Scientist: The target is a thioesterase superfamily protein from Cytophagales, with this sequence: MDVNTRLSVFQALVGQPMTQSPSGVGRWLAGTLQTAEEGRMVATYLIRDDMVNPMQVLHGGAASAILDDLCGLTVFALGREFGYTSVNLNMDFLNPARLGETLTAEAIVTRAGRNIVHVEGRITNEAGKLIAKCSTNLVQTGVKL

The starting design is a 63-residue minibinder: SNMTKAERKAELERQLRALARRHGVKGSEDASIEFVREAIQIAKELGVPLFDLIRTLIKVLNS

A model of the two together, with the target as the first chain:
């Protein structure tokens, strides 16, 4: 079986904060990768003061950044020849999460066509309560990786 | 001390080829998790971003 080098790198990063992300958003999020599988990524995120609204509840924009970044990473780890870009991010904000909580985000590729990859994501708290979820489509670009 | 981005990538490639030789790695199928972890550390020390590390690893492992 041919080895997917991108996935291998992420598998080697399990347990470490993603401080080497080339994306400023990814470095800011500083998630810790927990699982890296073909088509599935799981990471944990500590809710910090720069991620909350004035009520100290996780900002919807921060939840969106978590899921958009993780879904994009999950597609990148498929090892495709060309880059993919998000053309939508549909969010449901379901329950509040607060400053100091650790959240678990999961992204799952549910369909990996050549032109379009569909990804679903969810964020849960330590008790397993669903905080947010998303669906997103990423489309193949002309950018060779 | 005054390395450009391109010079850092070239130095990373040299060090990864040396690392592959030390680990006996001839292709991606031979790359242990220990080899990949050391490669990550080298890129970190050189200030090379993760995506450039991945591109360089693919180049090294496919040559």
């Amino acid at each position: 079986m041919d080895v997917n080098t991108r996935l291998s790198v992420f598998q080697a990063l399990v347990g470490q904060p993603m401080t080497q992300s080339p994306s400023g958003v990814g470095r800011w999020l500083a998630g810790t990768l927990q699982t890296a599988e073909e088509g599935r990524m799981v990471a944990t995120y500590l809710i910090r003061d720069d991620m909350v609204n004035p009520m100290q509840v996780l900002h919807g924009g921060a939840a969106s950044a978590i899921l958009d970044d993780l879904c994009g990473l999950t597609v990148f780890a498929l090892g495709r020849e060309f880059g993919y870009t998000s053309v939508n991010l549909n969010m449901d904000f379901l329950n509040p999460a607060r400053l100091g909580e650790t959240l678990t985000a999961e992204a799952i590729v549910t369909r990996a066509g050549r032109n379009i990859v569909h990804v679903e994501g969810r964020i849960t708290n330590e008790a397993g309560k669903l905080i947010a979820k998303c669906s997103t489509n990423l489309v193949q670009t002309g950018v060779k990786l | 001390s005054n390395m450009t981005k391109a010079e850092r990538k070239a130095e990373l490639e040299r060090q990864l080829r040396a690392l592959a030789r030390r680990h006996g790695v001839k292709g991606s199928e031979d790359a242990s998790i220990e080899f990949v972890r050391e490669a990550i550390q080298i890129a970190k020390e050189l200030g090379v971003p993760l995506f450039d590390l991945i591109r360089t690893l693919i180049k090294v492992l496919n040559s």

Where does it sit on the target?

Colleague: The structures and binding effects described here all come from computation, not measurement. The site is a largely nonpolar patch formed by the target's helical residues T5, R6, V9, A12, L13 and F76, beside a loop carrying Q20 and P22.

From the binder's second helix, I33, V36 and I40 together cover target V9, A12 and L13, while K44 rests against target Q20. From its third helix, L50 meets target L13 and Q20, F51 meets P22 and F76, I54 lies among R6, V9 and F76, and L57 and I58 lean on T5.

Scientist: With that design as the reference, what does P49->D do?

Colleague: The mutant is predicted to bind more tightly and becomes the reference. In the binder loop between those helices, proline only grazes target Q20, whereas aspartate settles against target P22. Removing proline's rigid ring may let the two loops fit together better.

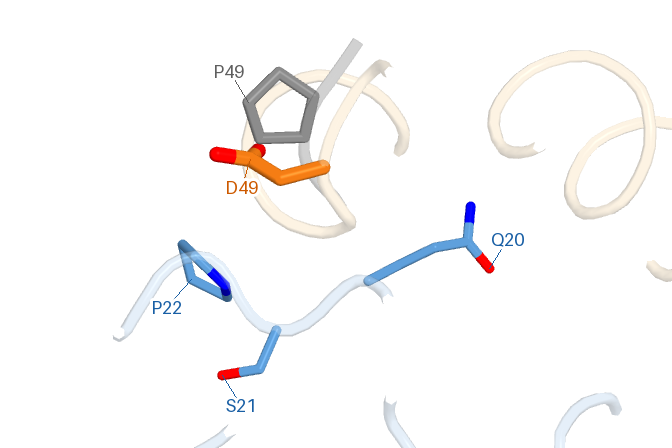
P49->D with target Q20, S21 and P22, showing the old side chain in gray, the new one in orange and target residues in blue. Dashes in these pictures mark polar contacts in a single prediction; some don't hold up in repeat predictions, and the text doesn't count them.

Scientist: What about L53->M, in the third helix?

Colleague: Predicted affinity is about the same, so leucine stays. L53 has no lasting contact with the target. The longer methionine reaches target V9, and binder L50 picks up target F10, but this extra nonpolar contact brings no clear benefit.

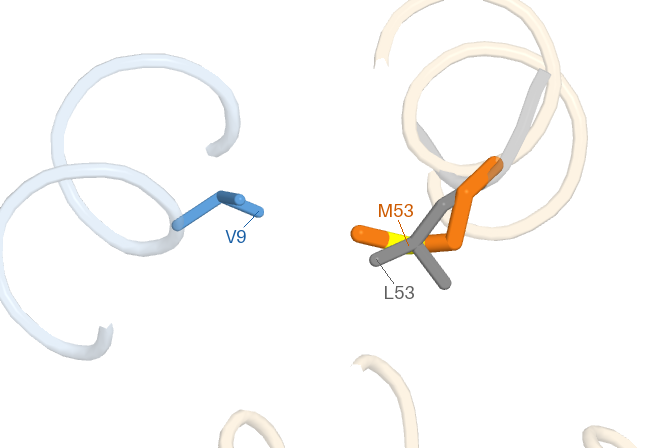
L53->M beside target V9.

Scientist: And V48->Y, in the loop?

Colleague: It is predicted to be harmless, without improving on the reference, which stands. Valine just brushes target Q20, while the tyrosine mutant makes a backbone hydrogen bond to it, apparently with little net effect.

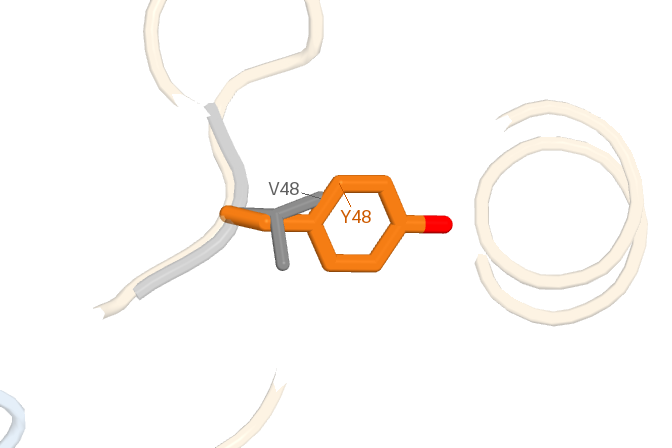
Close-up of the binder mutation V48->Y.

Scientist: What happens with F51->Y?

Colleague: Predicted binding hardly changes, and phenylalanine is retained. Both aromatic rings lie against target P22 and F76, and tyrosine also reaches target L145. There seems to be room for the hydroxyl but no need for it.

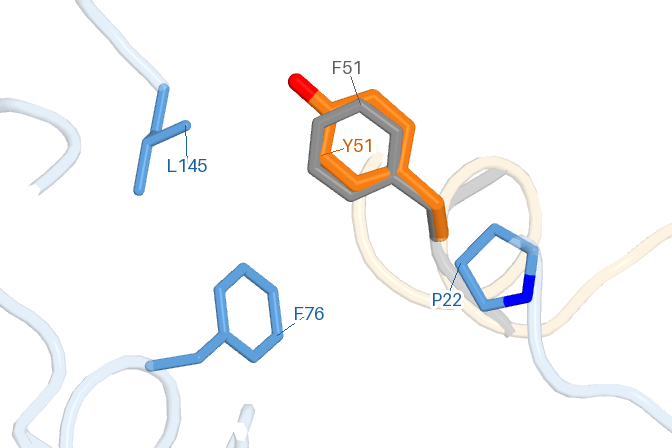
F51->Y with target P22, F76 and L145.

Scientist: How does G47->D fare?

Colleague: It is predicted to neither stabilize nor destabilize the complex, so glycine remains. Neither residue keeps in touch with the target from this loop position, which fits the lack of effect.

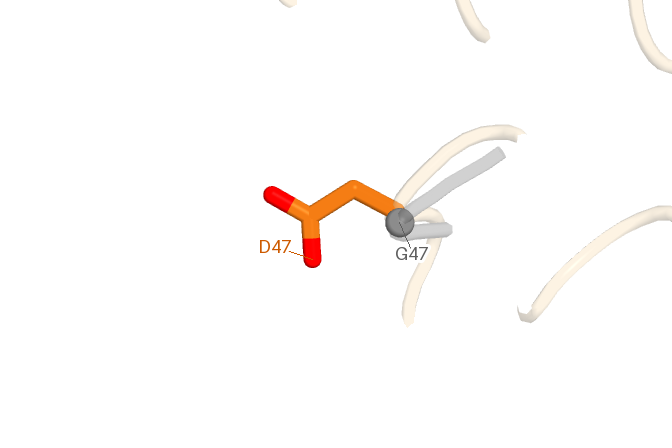
Close-up of the binder mutation G47->D.

Scientist: And I33->L, in the second helix?

Colleague: Predicted affinity holds level, and the reference is unchanged. Isoleucine and leucine both rest on target A12, whose small methyl group seems to accept either branching pattern.

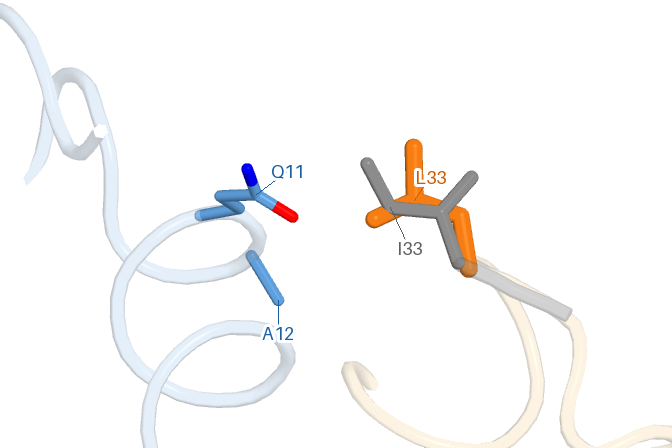
I33->L near target Q11 and A12.

Scientist: What does V48->L do?

Colleague: Predicted affinity increases, and L48 joins D49 in the reference. Valine's glancing contact with target Q20 gives way to a backbone hydrogen bond. The tyrosine mutant has such a bond too, with no gain, so the contacts alone don't explain the result. Leucine may suit the loop's shape better, since it branches farther from the backbone than valine and is smaller than tyrosine.

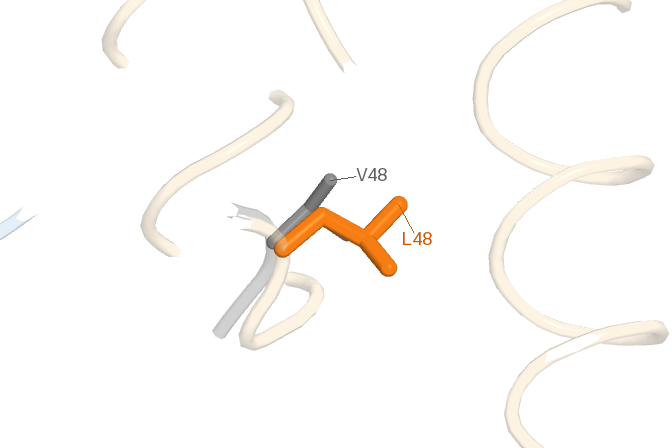
Close-up of the binder mutation V48->L.

Scientist: What about I54->E, in the third helix?

Colleague: This mutant is predicted to bind far more weakly and is set aside. Isoleucine fits against target R6, V9 and F76. Glutamate stays against R6 and forms a salt bridge with it, but loses V9 and F76. Elsewhere, binder L50 gains target F10. The likely problem is that these gains cannot repay the cost of losing nonpolar packing and placing a charge beside a greasy surface.

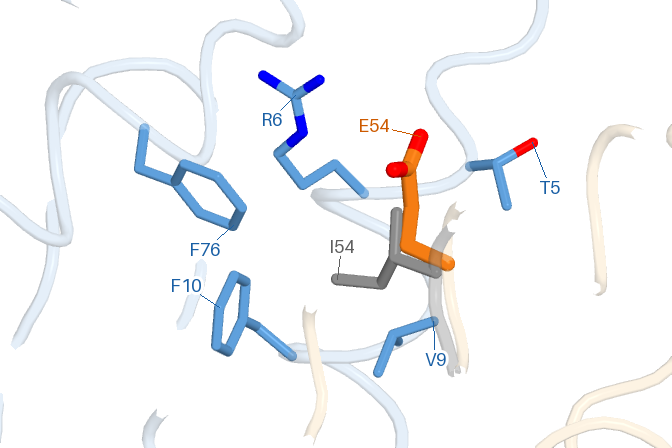
I54->E among target T5, R6, V9, F10 and F76.

Scientist: And E29->A?

Colleague: The mutation is predicted to be neutral and isn't carried forward. This binder loop position lies at the fringe of the site, where glutamate skims target M1 and alanine skims M1 and V3. Such faint contacts probably contribute little.

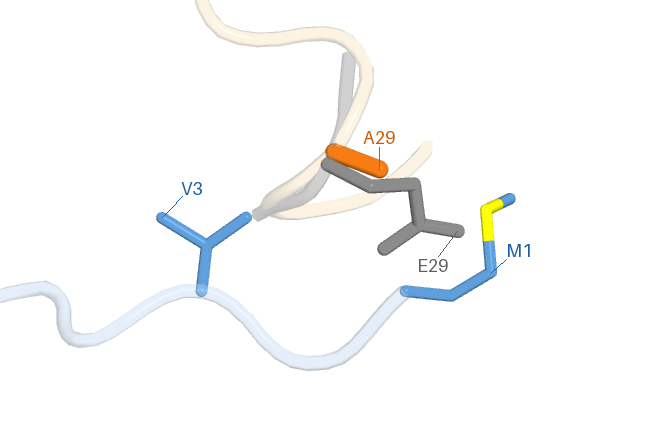
E29->A near target M1 and V3.

Scientist: How does I54->Y compare with the reference?

Colleague: It is predicted to destabilize the complex severely, so isoleucine stays. Tyrosine lies against target T5 and R6 and hydrogen-bonds to R6, while binder L53 now reaches target V9. Yet position 54 again loses target V9 and F76. Glutamate and tyrosine share that loss despite their different chemistry, which suggests that a compact nonpolar fit matters more here than a polar bond to R6.

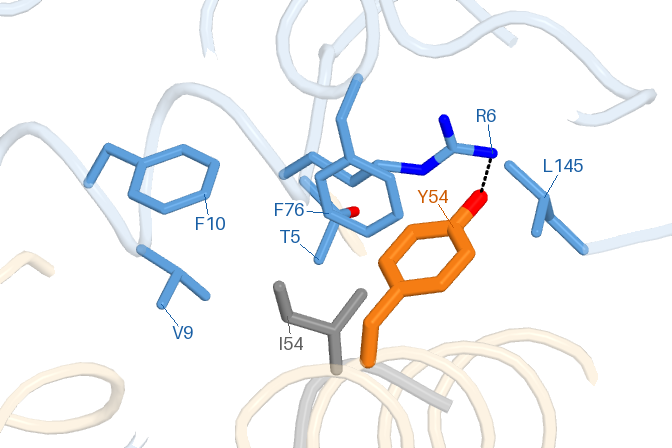
I54->Y among target T5, R6, V9, F10, F76 and L145.

Scientist: What happens with L50->P?

Colleague: Predicted affinity decreases sharply, and the reference keeps leucine. At the start of the third helix, L50 nestles against target L13 and Q20, and its backbone hydrogen-bonds to the backbone of Q20. Proline still touches both residues but loses the bond, plausibly because it has no amide hydrogen to donate.

The changes also spread. Binder I33 leaves target A12, I40 loses its backbone hydrogen bond to Q20, and K44 trades its contact with Q20 for a hydrogen bond to target Q16. New contacts from binder D49 to target Q20 and from binder I54 to target F10 apparently fail to compensate.

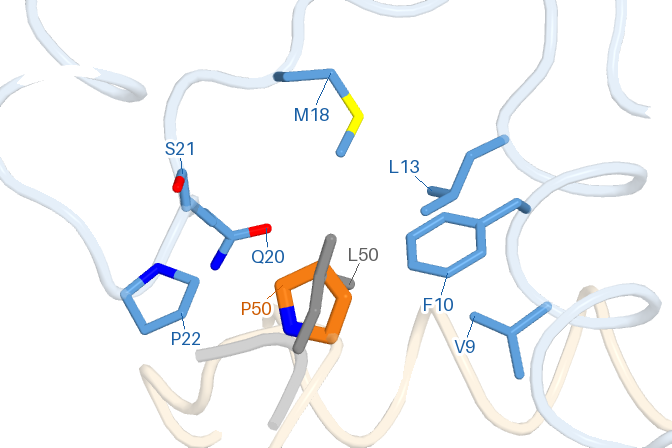
L50->P with target V9, F10, L13, M18, Q20, S21 and P22.

Scientist: And V36->L, in the second helix?

Colleague: It is predicted to stabilize the complex, so the reference now carries L36 along with L48 and D49. Valine sits on target V9 and A12, whereas leucine sits on target S8. The longer side chain may fill the space between the helices better, though the shift in contacts doesn't by itself account for the gain.

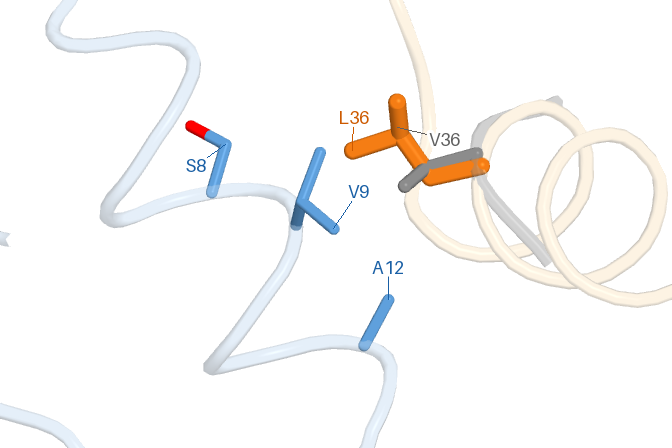
V36->L with target S8, V9 and A12.

Scientist: What does D49->N do?

Colleague: The mutant is predicted to bind about as tightly, and aspartate stays. Both residues lie against target P22. Since uncharged asparagine serves equally well, aspartate's advantage over proline probably comes from shape or backbone freedom rather than charge.

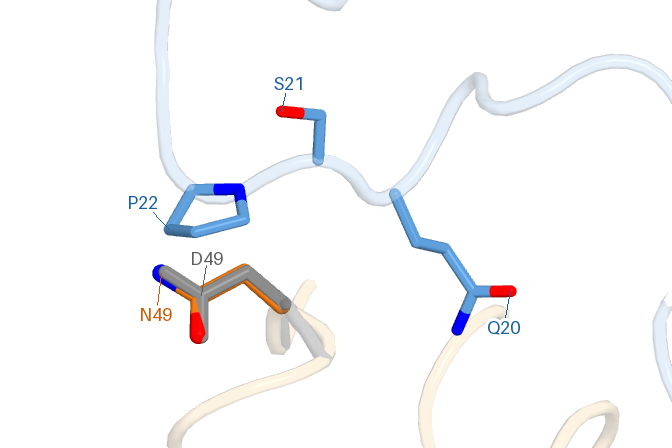
D49->N beside target Q20, S21 and P22.

Scientist: What about F51->E?

Colleague: It is predicted to be harmless, though it offers no gain and isn't adopted. Glutamate keeps the contact with target P22 and gives up the one with F76. An aromatic ring therefore seems dispensable here, and P22 is the partner that phenylalanine, tyrosine and glutamate have in common.

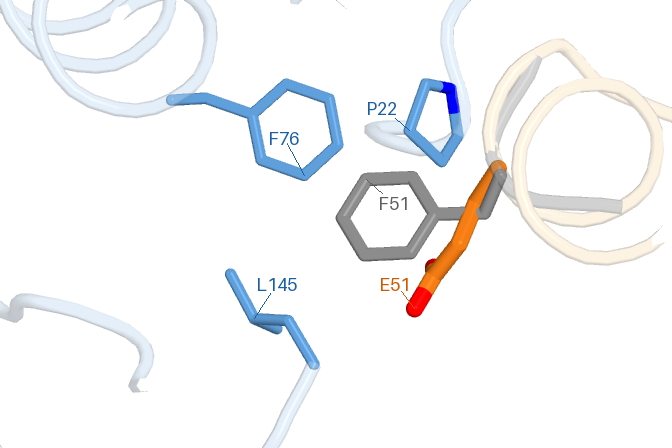
F51->E with target P22, F76 and L145.

Scientist: And I58->S?

Colleague: There is little change in predicted affinity, and the reference stands. Isoleucine, late in the third helix, touches target T5, while the small, polar serine makes no sustained contact. That edge of the interface appears to contribute little.

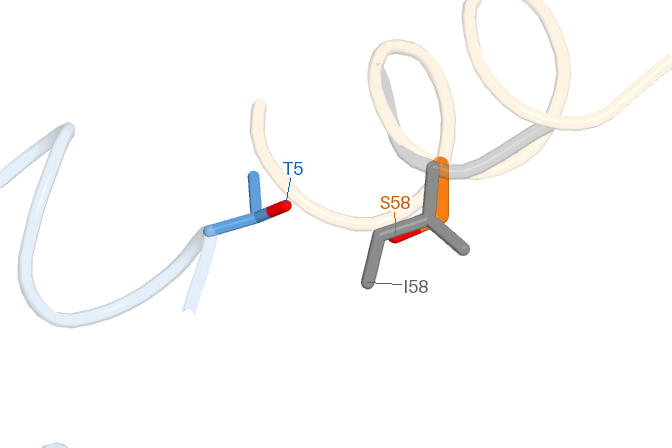
I58->S near target T5.

Scientist: How does E29->K fare?

Colleague: Predicted binding is much the same, so glutamate remains. In the current reference it only grazes target V3, while lysine lies against that residue more fully. With negative, neutral and positive side chains faring alike, charge seems unimportant at this position.

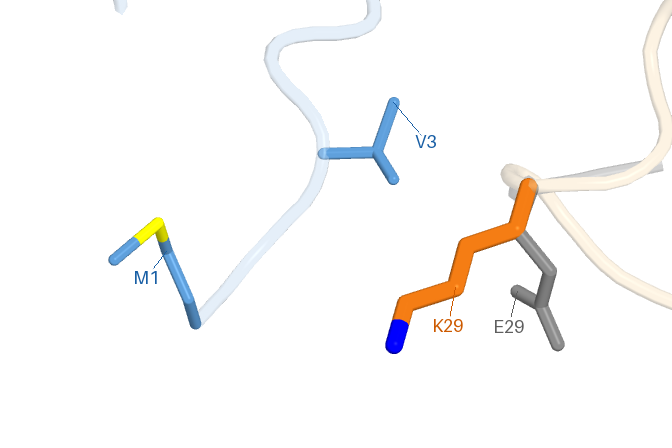
E29->K near target M1 and V3.

Scientist: Which design comes out best overall?

Colleague: The one carrying V36->L + V48->L + P49->D. It is predicted to bind far more tightly than the start, and its interface is modelled with confidence. Its sequence is: SNMTKAERKAELERQLRALARRHGVKGSEDASIEFLREAIQIAKELGLDLFDLIRTLIKVLNS

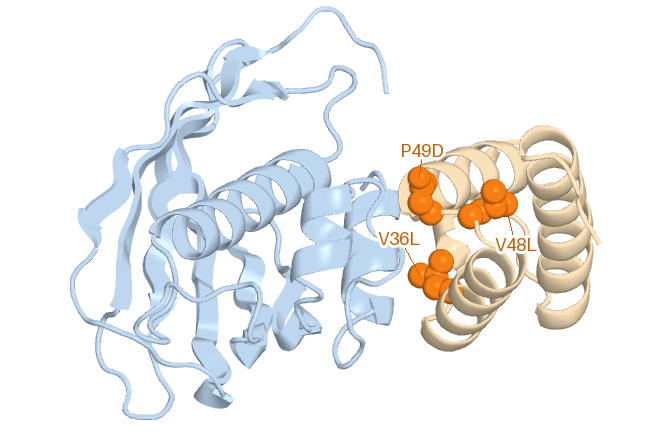
The whole final complex, with the target in pale blue, the binder in pale orange and the side chains that differ from the start as orange spheres.

Scientist: So what does this target want from a binder?

Colleague: The predictions favor aliphatic side chains over the target's helical patch, with backbone hydrogen bonds to its Q20 loop. The clearest cases are binder I54, against target R6, V9 and F76, and binder L50, which touches target L13 and bonds to Q20. Binder I40 also spans both regions, with I33 and R37 on target A12 and K44 on Q20, though no mutant tests I40, R37 or K44.

Around that core, the predictions favor leucine at binder positions 36 and 48, and a small polar residue, aspartate or asparagine, at 49 against target P22. Binder positions 29, 33, 47, 51, 53 and 58 tolerate the substitutions tried. What is predicted to be harmful is proline at 50, or a charged or bulky polar residue at 54 that gives up target V9 and F76, even when it gains a bond to R6.